# Reading an Antibody Interface on a VOC Domain, One Mutation at a Time

Picture a patch of protein with two characters. On one side runs a helix that offers polar and charged side chains, mainly glutamines and a glutamate. Beside it lie strands rich in proline and valine, greasy and fairly flat. This is the surface that our binder, an antibody Fv, covers on the target, a VOC domain-containing protein.

Target sequence: MSPVYTYDHIHLRTKHPQAMIEYFQKMFDATPVSFVQSDGKPRVDLDLNGLTIFVAEVPSDAPLSTAPPEPYIGLDHLGLRVDDVDAATAELKRRGAHVVVEPKTIRPGVRIAFIQGPDNVRIELLERSVIEVSEEAGR

Starting binder, VH then VL: VH: EVQLQQSGPELEKPGASVKISCKASGYTFTSRKMNWVKQSNGKSLEWIGNINPGNGDTSYNQKFKGRATLTVDKSSSTAYMQLKSLTSEDSAVYYCARNMYKLNSFDYWGQGTTLTVSS VL: DIQMTQSPASLSASVGETVTITCRASKNVLVFLAWYQQKQGKSPQLLVYNGRTLAEGVPSRFSGSGSGTQFSLKINSLQPEDFGSYYCQHTFAYPFTFGGGTKLEIK

Co-folded model of the target and the binder:
Amino acid sequence: MSPVYTYDHIHLRTKHPQAMIEYFQKMFDATPVSFVQSDGKPRVDLDLNGLTIFVAEVPSDAPLSTAPPEPYIGLDHLGLRVDDVDAATAELKRRGAHVVVEPKTIRPGVRIAFIQGPDNVRIELLERSVIEVSEEAGR
Amino acid sequence: EVQLQQSGPELEKPGASVKISCKASGYTFTSRKMNWVKQSNGKSLEWIGNINPGNGDTSYNQKFKGRATLTVDKSSSTAYMQLKSLTSEDSAVYYCARNMYKLNSFDYWGQGTTLTVSS
Amino acid sequence: DIQMTQSPASLSASVGETVTITCRASKNVLVFLAWYQQKQGKSPQLLVYNGRTLAEGVPSRFSGSGSGTQFSLKINSLQPEDFGSYYCQHTFAYPFTFGGGTKLEIK
């Protein structure tokens, strides 16, 4: 039998877990969760409407690389679907977000924007409109 | 409607044991941890411990470990707290309280069970 | 264990006033702080979780703030039903400890 895979989580590493948690809470209304492990130590997750984001603290002296400057090969960004990218971007600006790509149409029925998150986490906002059935190949 | 219904008041002698029940209704009993909290003198709140009703795993405040025992009966959706070797210091109101979904805050509390320990 | 220090222990205020209750943690608890209200003879009820999020059905005159080791609960425009006791509790690590409580009374 072939395995079936489903999305489970995204894992963020940070030297600043409090700031990372507060960012997602403030910007996207994510729900912080402290999961207390069997040894009594907490692990902190975020719940964003069913998407689990793990926030792992790294020691300040750990020999870990920071995210490379864009563009790079590999995982590039977290994409979030919204009904109205223009309104969402305006609201995020009010909340203090750093918009790096203003809302634009990249093809008929698809509008995007990009937000710079903490620790170089790149966040895409994406709006998809229903247009014609023949546009199924677009993203 | 979520409801946590606790057993009635208890009067005990020093050295005895007591078992307080908390019957849950209005939700899937195994989906949320159940906590127990002691309130002394109508004021001080202390977390006793919790239990995962799905697998029976417990965690205890060290202050109560060895004297408090938390159990569940899944078939009746009931949580229990047993407290042994009672002293007058155990006279208090005891609450059960469940976790929020995926969170450690307590969104529903039982009505409380008064325990009086006197000679 | 993480100690929670809550102040003031008691507070008198009139209907329509604004009050603030504070809570300090002995260690960083990030955002994991809850506030409960307990009216005379009743069980505690959740008001705020994760430092600032109102529980369902809680009036907007309540607000939580703070993170790390310093937290506050603010009640704007006090109503008669707001008098009672208030407790903070961290929810970060075992054991989940409570503050000593604040009794809010009518002046």

Residues are numbered sequentially along each chain, not by an antibody scheme. Structures and binding outcomes alike are computed from models of the complex; nothing here is measured.

How does the starting design sit? VL does most of the work. On the helix side, N28 and S67 hydrogen-bond to target Q18, S67 also reaches target E22, L30 packs against Q18, and R52 lies on target Q25. On the strand side, F32 covers target P32, V33, S34 and V44, while F92, A93, Y94 and F96 line up along P42 and V36. VH adds L103, against target T31 and V33, and N104, which hydrogen-bonds to the backbone of S34.

Each mutant is compared with the baseline, meaning the best design so far.

## VL L30Q + F92W

Problem: Claim: the L30Q + F92W mutant and the baseline bind the target about equally. True or false?

Solution: False; the mutant is predicted to bind far worse, so the baseline stays. In CDR-L1, L30 packs on target Q18; in CDR-L3, F92 packs on P42 and its backbone hydrogen-bonds to S34. The model finds no dependable placement for the mutant, so no new contacts can be read. L30Q trades a greasy side chain for a polar one, a possible cause, but the pair alone cannot assign blame.

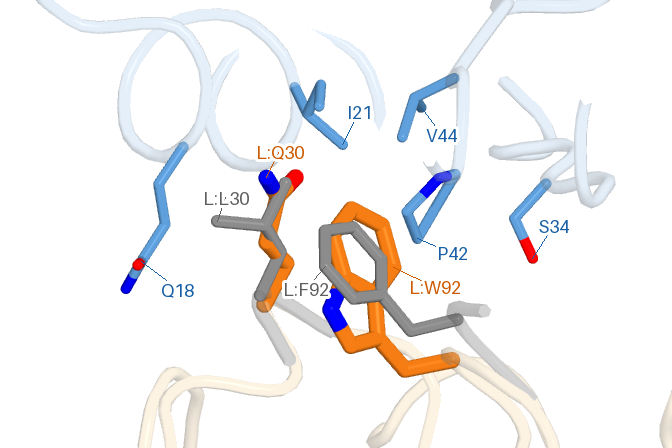
VL L30Q and F92W in close-up, with old side chains gray, new ones orange, and target residues Q18, I21, S34, P42 and V44 blue. These views use one predicted model apiece and draw its polar contacts as dashes; a bond that most other predictions lack is treated as absent in the text.

## VL F92W

Problem: Does the F92W mutant hold on to the target more tightly?

Solution: Seemingly not; its predicted grip stays similar, and the baseline is kept. W92 still packs on target P42 and now on S34 too. The backbone hydrogen bond to S34 goes, while VH N104 gains one to S34. One aromatic replaces another, so the gains and losses may roughly cancel. With F92W near neutral alone, suspicion for the previous pair shifts to L30Q, or to the combination.

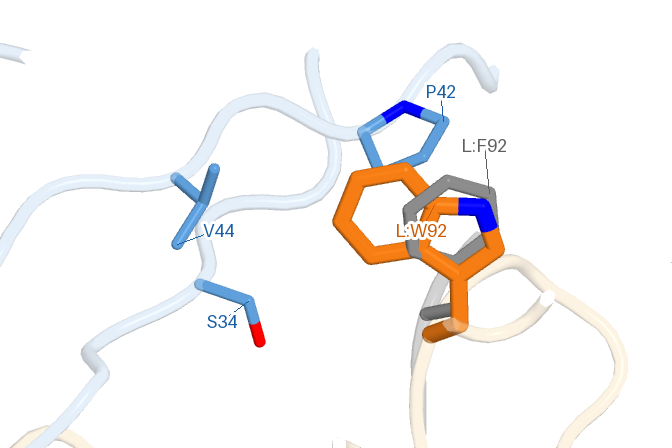
VL F92W beside target residues S34, P42 and V44.

## VH N104R + VL V31I

Problem: Rate N104R + V31I as a modification to the binder's binding.

Solution: Harmful, most likely, and by a wide margin; neither mutation is carried forward. In the baseline, VH N104 in CDR-H3 hydrogen-bonds to the backbone of target S34, and VL V31 in CDR-L1 packs on E22 and P32. The mutant's modelled position is too uncertain to show what replaces them. Arginine is much larger than asparagine and charged, whereas V31I is a small change, so N104R looks the likelier strain; no mutant separates the two.

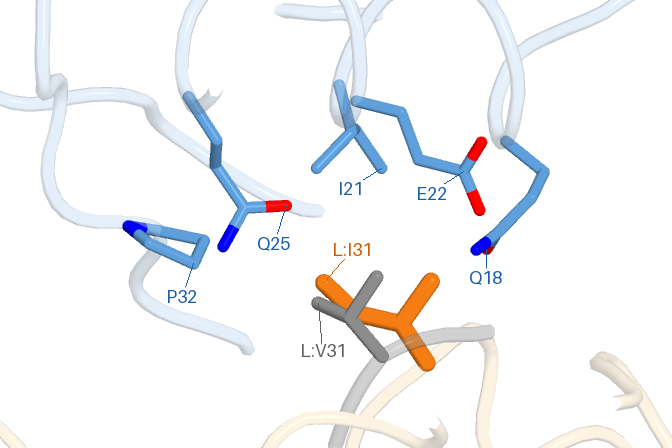
VL V31I beside target residues Q18, I21, E22, Q25 and P32.

## VL F92I + Y94M

Problem: Claim: the F92I + Y94M mutant and the baseline bind the target about equally. True or false?

Solution: False; the mutant is predicted to bind far worse, and the baseline is unchanged. Both positions sit in CDR-L3, where F92 packs on target P42 and Y94 on V36. Again the model does not settle on a trustworthy arrangement. Two aromatic rings vanish at once, which may cost broad contact with the greasy strands, but the share owed to each is unknown.

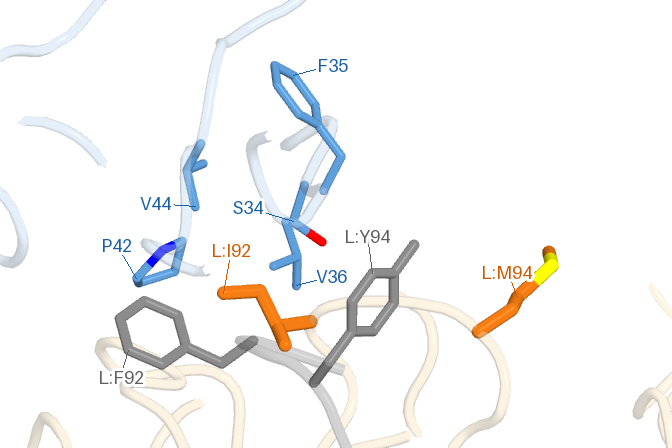
VL F92I and Y94M beside target residues S34, F35, V36, P42 and V44.

## VH L103F + VL F92E

Problem: Does the L103F + F92E mutant hold on to the target more tightly?

Solution: Seemingly not; its grip is predicted to loosen greatly, and the baseline stands. VH L103 packs on target T31 and V33, and VL F92 on P42. No reliable pose emerges for the replacements. F92E sets a negative charge where a ring met a proline, a plausible penalty, though the bulkier F103 could contribute as well.

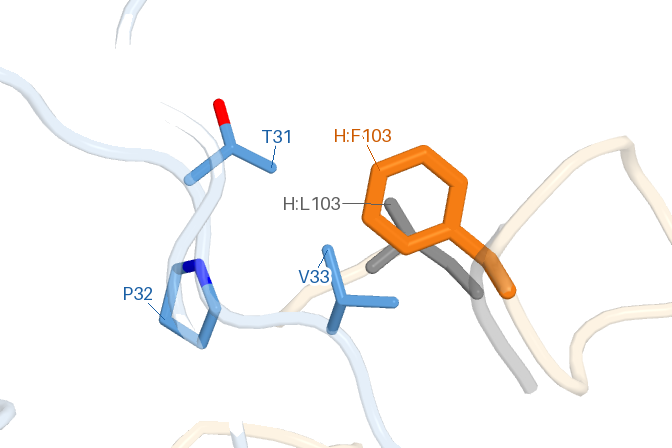
VH L103F beside target residues T31, P32 and V33.

## VL F92Q + A93Y

Problem: Rate F92Q + A93Y as a modification to the binder's binding.

Solution: Neutral, most likely; the baseline remains. Q92 keeps both the backbone hydrogen bond to target S34 and the packing on P42. Y93 packs on P42, just as A93 does. Elsewhere, VL F96 gives up its packing on V36. The preserved contacts probably account for the similar result, and they show that position 92 need not be aromatic to touch P42.

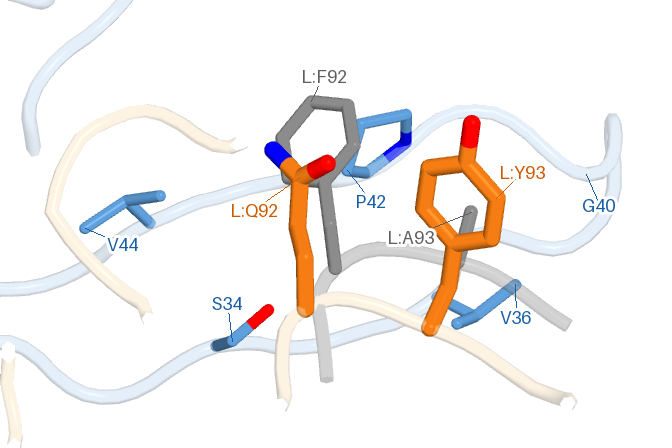
VL F92Q and A93Y beside target residues S34, V36, G40, P42 and V44.

## VL T91V

Problem: Claim: the T91V mutant and the baseline bind the target about equally. True or false?

Solution: True, about equally, by prediction, so the baseline does not move. T91 lies in CDR-L3 and only grazes target S34; V91 does the same. Threonine and valine are close in size, and the lost hydroxyl group seems to matter little where so little contact is made.

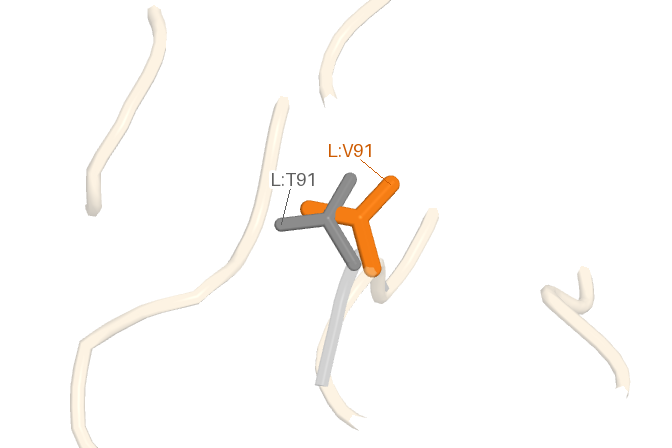
VL T91V in close-up, with no target residue near enough to be drawn.

## VL L30W

Problem: Does the L30W mutant hold on to the target more tightly?

Solution: Seemingly yes; it is predicted to bind better, and it becomes the new baseline. L30 packs on target Q18 alone. W30 packs on P17, Q18 and V44, and adds a hydrogen bond to Q18. The backbone hydrogen bond from F92 to S34 is lost. Tryptophan is large, greasy and able to hydrogen-bond, which likely suits a spot where the polar helix meets the greasy strands.

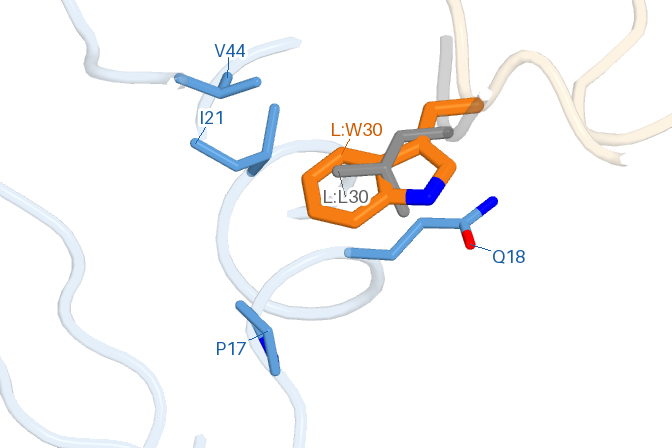
VL L30W beside target residues P17, Q18, I21 and V44.

## VL F32S + F92R

Problem: Rate F32S + F92R as a modification to the binder's binding.

Solution: Harmful, most likely, and severely so; the baseline with W30 is retained. There, F32 in CDR-L1 packs on target P32, S34 and V44, and F92 packs on P42. The mutant has no pose worth interpreting. Serine is too small to replace the cover of a phenylalanine, and arginine brings charge to a greasy area; either or both may be at fault.

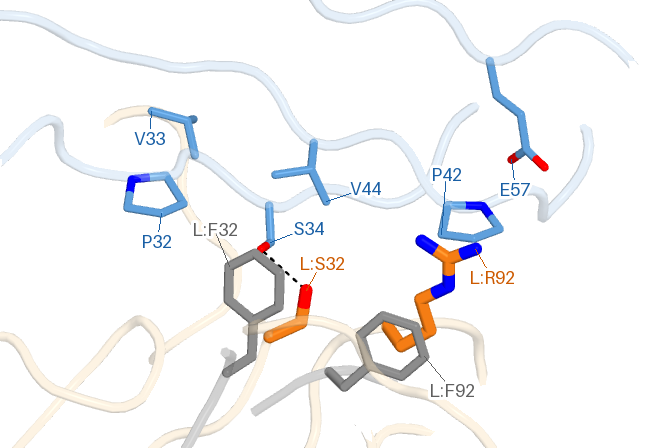
VL F32S and F92R beside target residues P32, V33, S34, P42, V44 and E57.

## VL N28H

Problem: Claim: the N28H mutant and the baseline bind the target about equally. True or false?

Solution: False; the mutant is predicted to bind far worse, and N28 stays. Yet look at the contacts: H28 keeps the hydrogen bond to target Q18 and even packs on it. The losses lie nearby, where V31 no longer packs on E22 and the backbone of N50 drops its hydrogen bond to Q25. The bulkier histidine may disturb its neighbors, but these changes do not fully explain so large a drop.

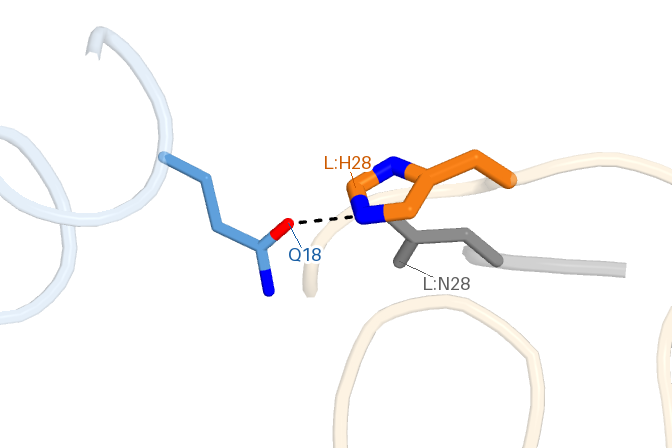
VL N28H beside target residue Q18.

## VL Y94K

Problem: Does the Y94K mutant hold on to the target more tightly?

Solution: Seemingly not; its grip is predicted to loosen greatly, and the baseline keeps Y94. That tyrosine packs on target V36. For K94 the model offers no placement it can stand behind. Here the mutation is alone, so the loss belongs to it: a charged, flexible side chain is probably a poor partner for a valine that an aromatic ring had covered.

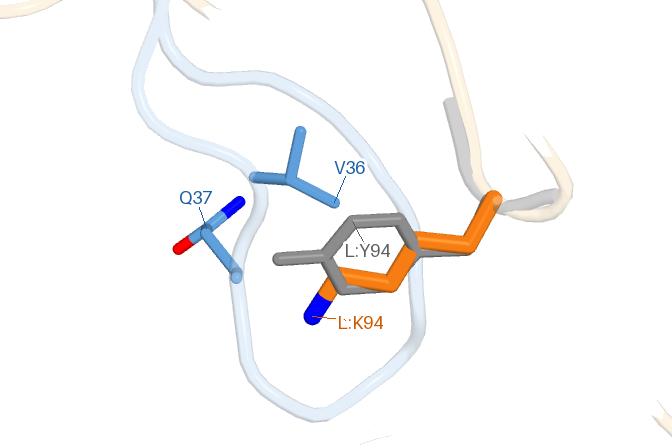
VL Y94K, with the mutant laid onto the earlier design's pose, beside target residues V36 and Q37.

## VL A93V

Problem: Rate A93V as a modification to the binder's binding.

Solution: Beneficial, most likely; V93 joins W30 in the new baseline. Since L30W, A93 has made only marginal contact with target V36 and G40. V93 packs on P42. In exchange, VH K102 loses its packing on V33. The slightly larger, greasy side chain plausibly fills space against the proline better than alanine can.

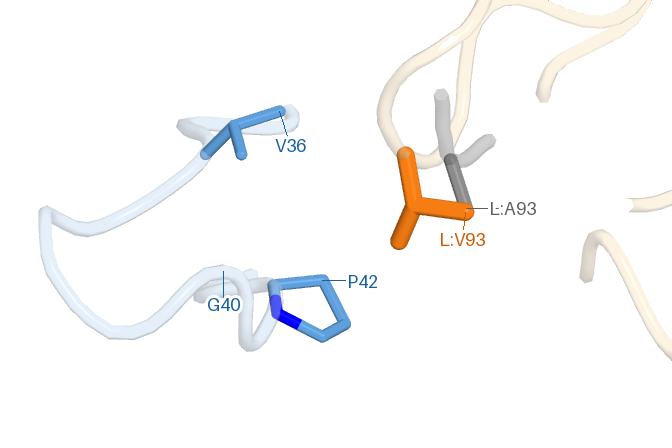
VL A93V beside target residues V36, G40 and P42.

## VH N52D + VL G51Q

Problem: Claim: the N52D + G51Q mutant and the baseline bind the target about equally. True or false?

Solution: False; the mutant is predicted to bind better, and both mutations enter the baseline. VH position 52, in CDR-H2, has no steady target contact before or after. In CDR-L2, G51 has none either, but Q51 hydrogen-bonds to target Q25, and neighboring R52 gains a hydrogen bond to that residue's backbone. A polar side chain facing a polar one fits the gain, though the pair is never split to prove it.

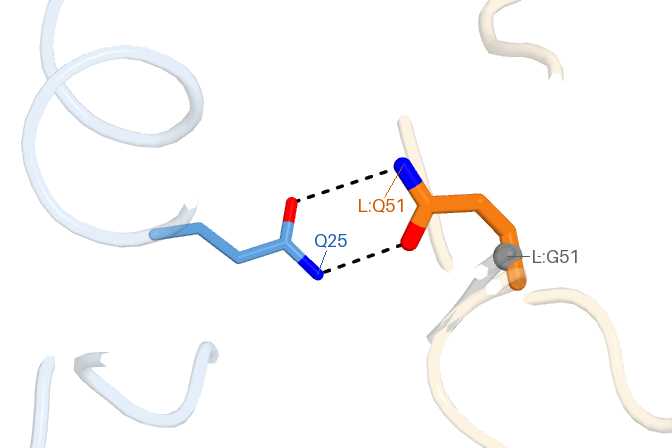
VL G51Q beside target residue Q25.

## VL W30L

Problem: Does the W30L mutant, which restores the starting residue at this position, hold on to the target more tightly?

Solution: Seemingly not; its predicted grip loosens, and W30 stays. W30 packs on target P17, Q18 and V44 and hydrogen-bonds to Q18; L30 makes only faint contact with Q18, I21 and V44. S67 gains a hydrogen bond to Q18, but R52 loses the one to the backbone of Q25. Leucine's smaller, nonpolar side chain likely cannot replace what tryptophan supplies.

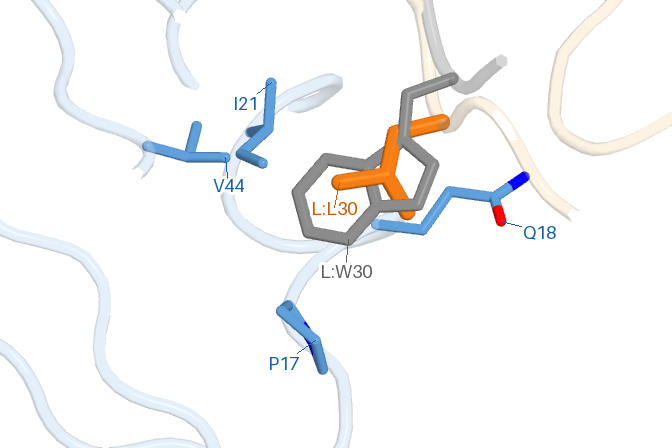
VL W30L beside target residues P17, Q18, I21 and V44.

## The Best Design

The overall best is the baseline we now hold: the starting design plus VL L30W, A93V and G51Q, and VH N52D. It is predicted to bind far better than the start. Its model also shows VL R52 in a salt bridge with target D29.

Final binder, VH then VL: VH: EVQLQQSGPELEKPGASVKISCKASGYTFTSRKMNWVKQSNGKSLEWIGNIDPGNGDTSYNQKFKGRATLTVDKSSSTAYMQLKSLTSEDSAVYYCARNMYKLNSFDYWGQGTTLTVSS VL: DIQMTQSPASLSASVGETVTITCRASKNVWVFLAWYQQKQGKSPQLLVYNQRTLAEGVPSRFSGSGSGTQFSLKINSLQPEDFGSYYCQHTFVYPFTFGGGTKLEIK

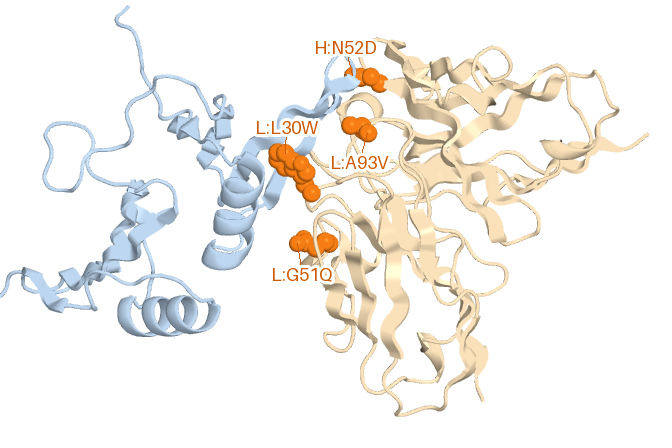
The whole final complex, with the target pale blue, the binder pale orange, and the side chains that differ from the start as orange spheres.

## What This Target Wants from a Binder

The predictions favor a VL-led interface that matches the two characters of the surface. Toward the helix, position 30 carries real weight: tryptophan outdoes leucine in both directions of the swap, and glutamine there appears only in a failing pair. Position 28 favors asparagine over histidine, for reasons the contacts only partly show. Near target Q25 and D29, polar side chains at VL 51 and 52 look useful, although Q51 is tested only alongside N52D and R52 is never varied.

Toward the strands, the predictions favor greasy cover. Tyrosine at 94 is clearly preferred to lysine, and valine at 93 to alanine. F32 looks important, but its only replacement, serine, comes paired with F92R. Position 92 is more forgiving: tryptophan alone, or glutamine beside A93Y, changes little, while isoleucine, glutamate and arginine appear only in pairs that fare far worse. VL 91 seems almost indifferent. In VH, L103 and N104 make steady contacts and are best left alone until single mutations test them.

What to avoid, then? Above all, a charge against target V36, and, with less certainty, charge near P42 or the loss of large side chains over the strands.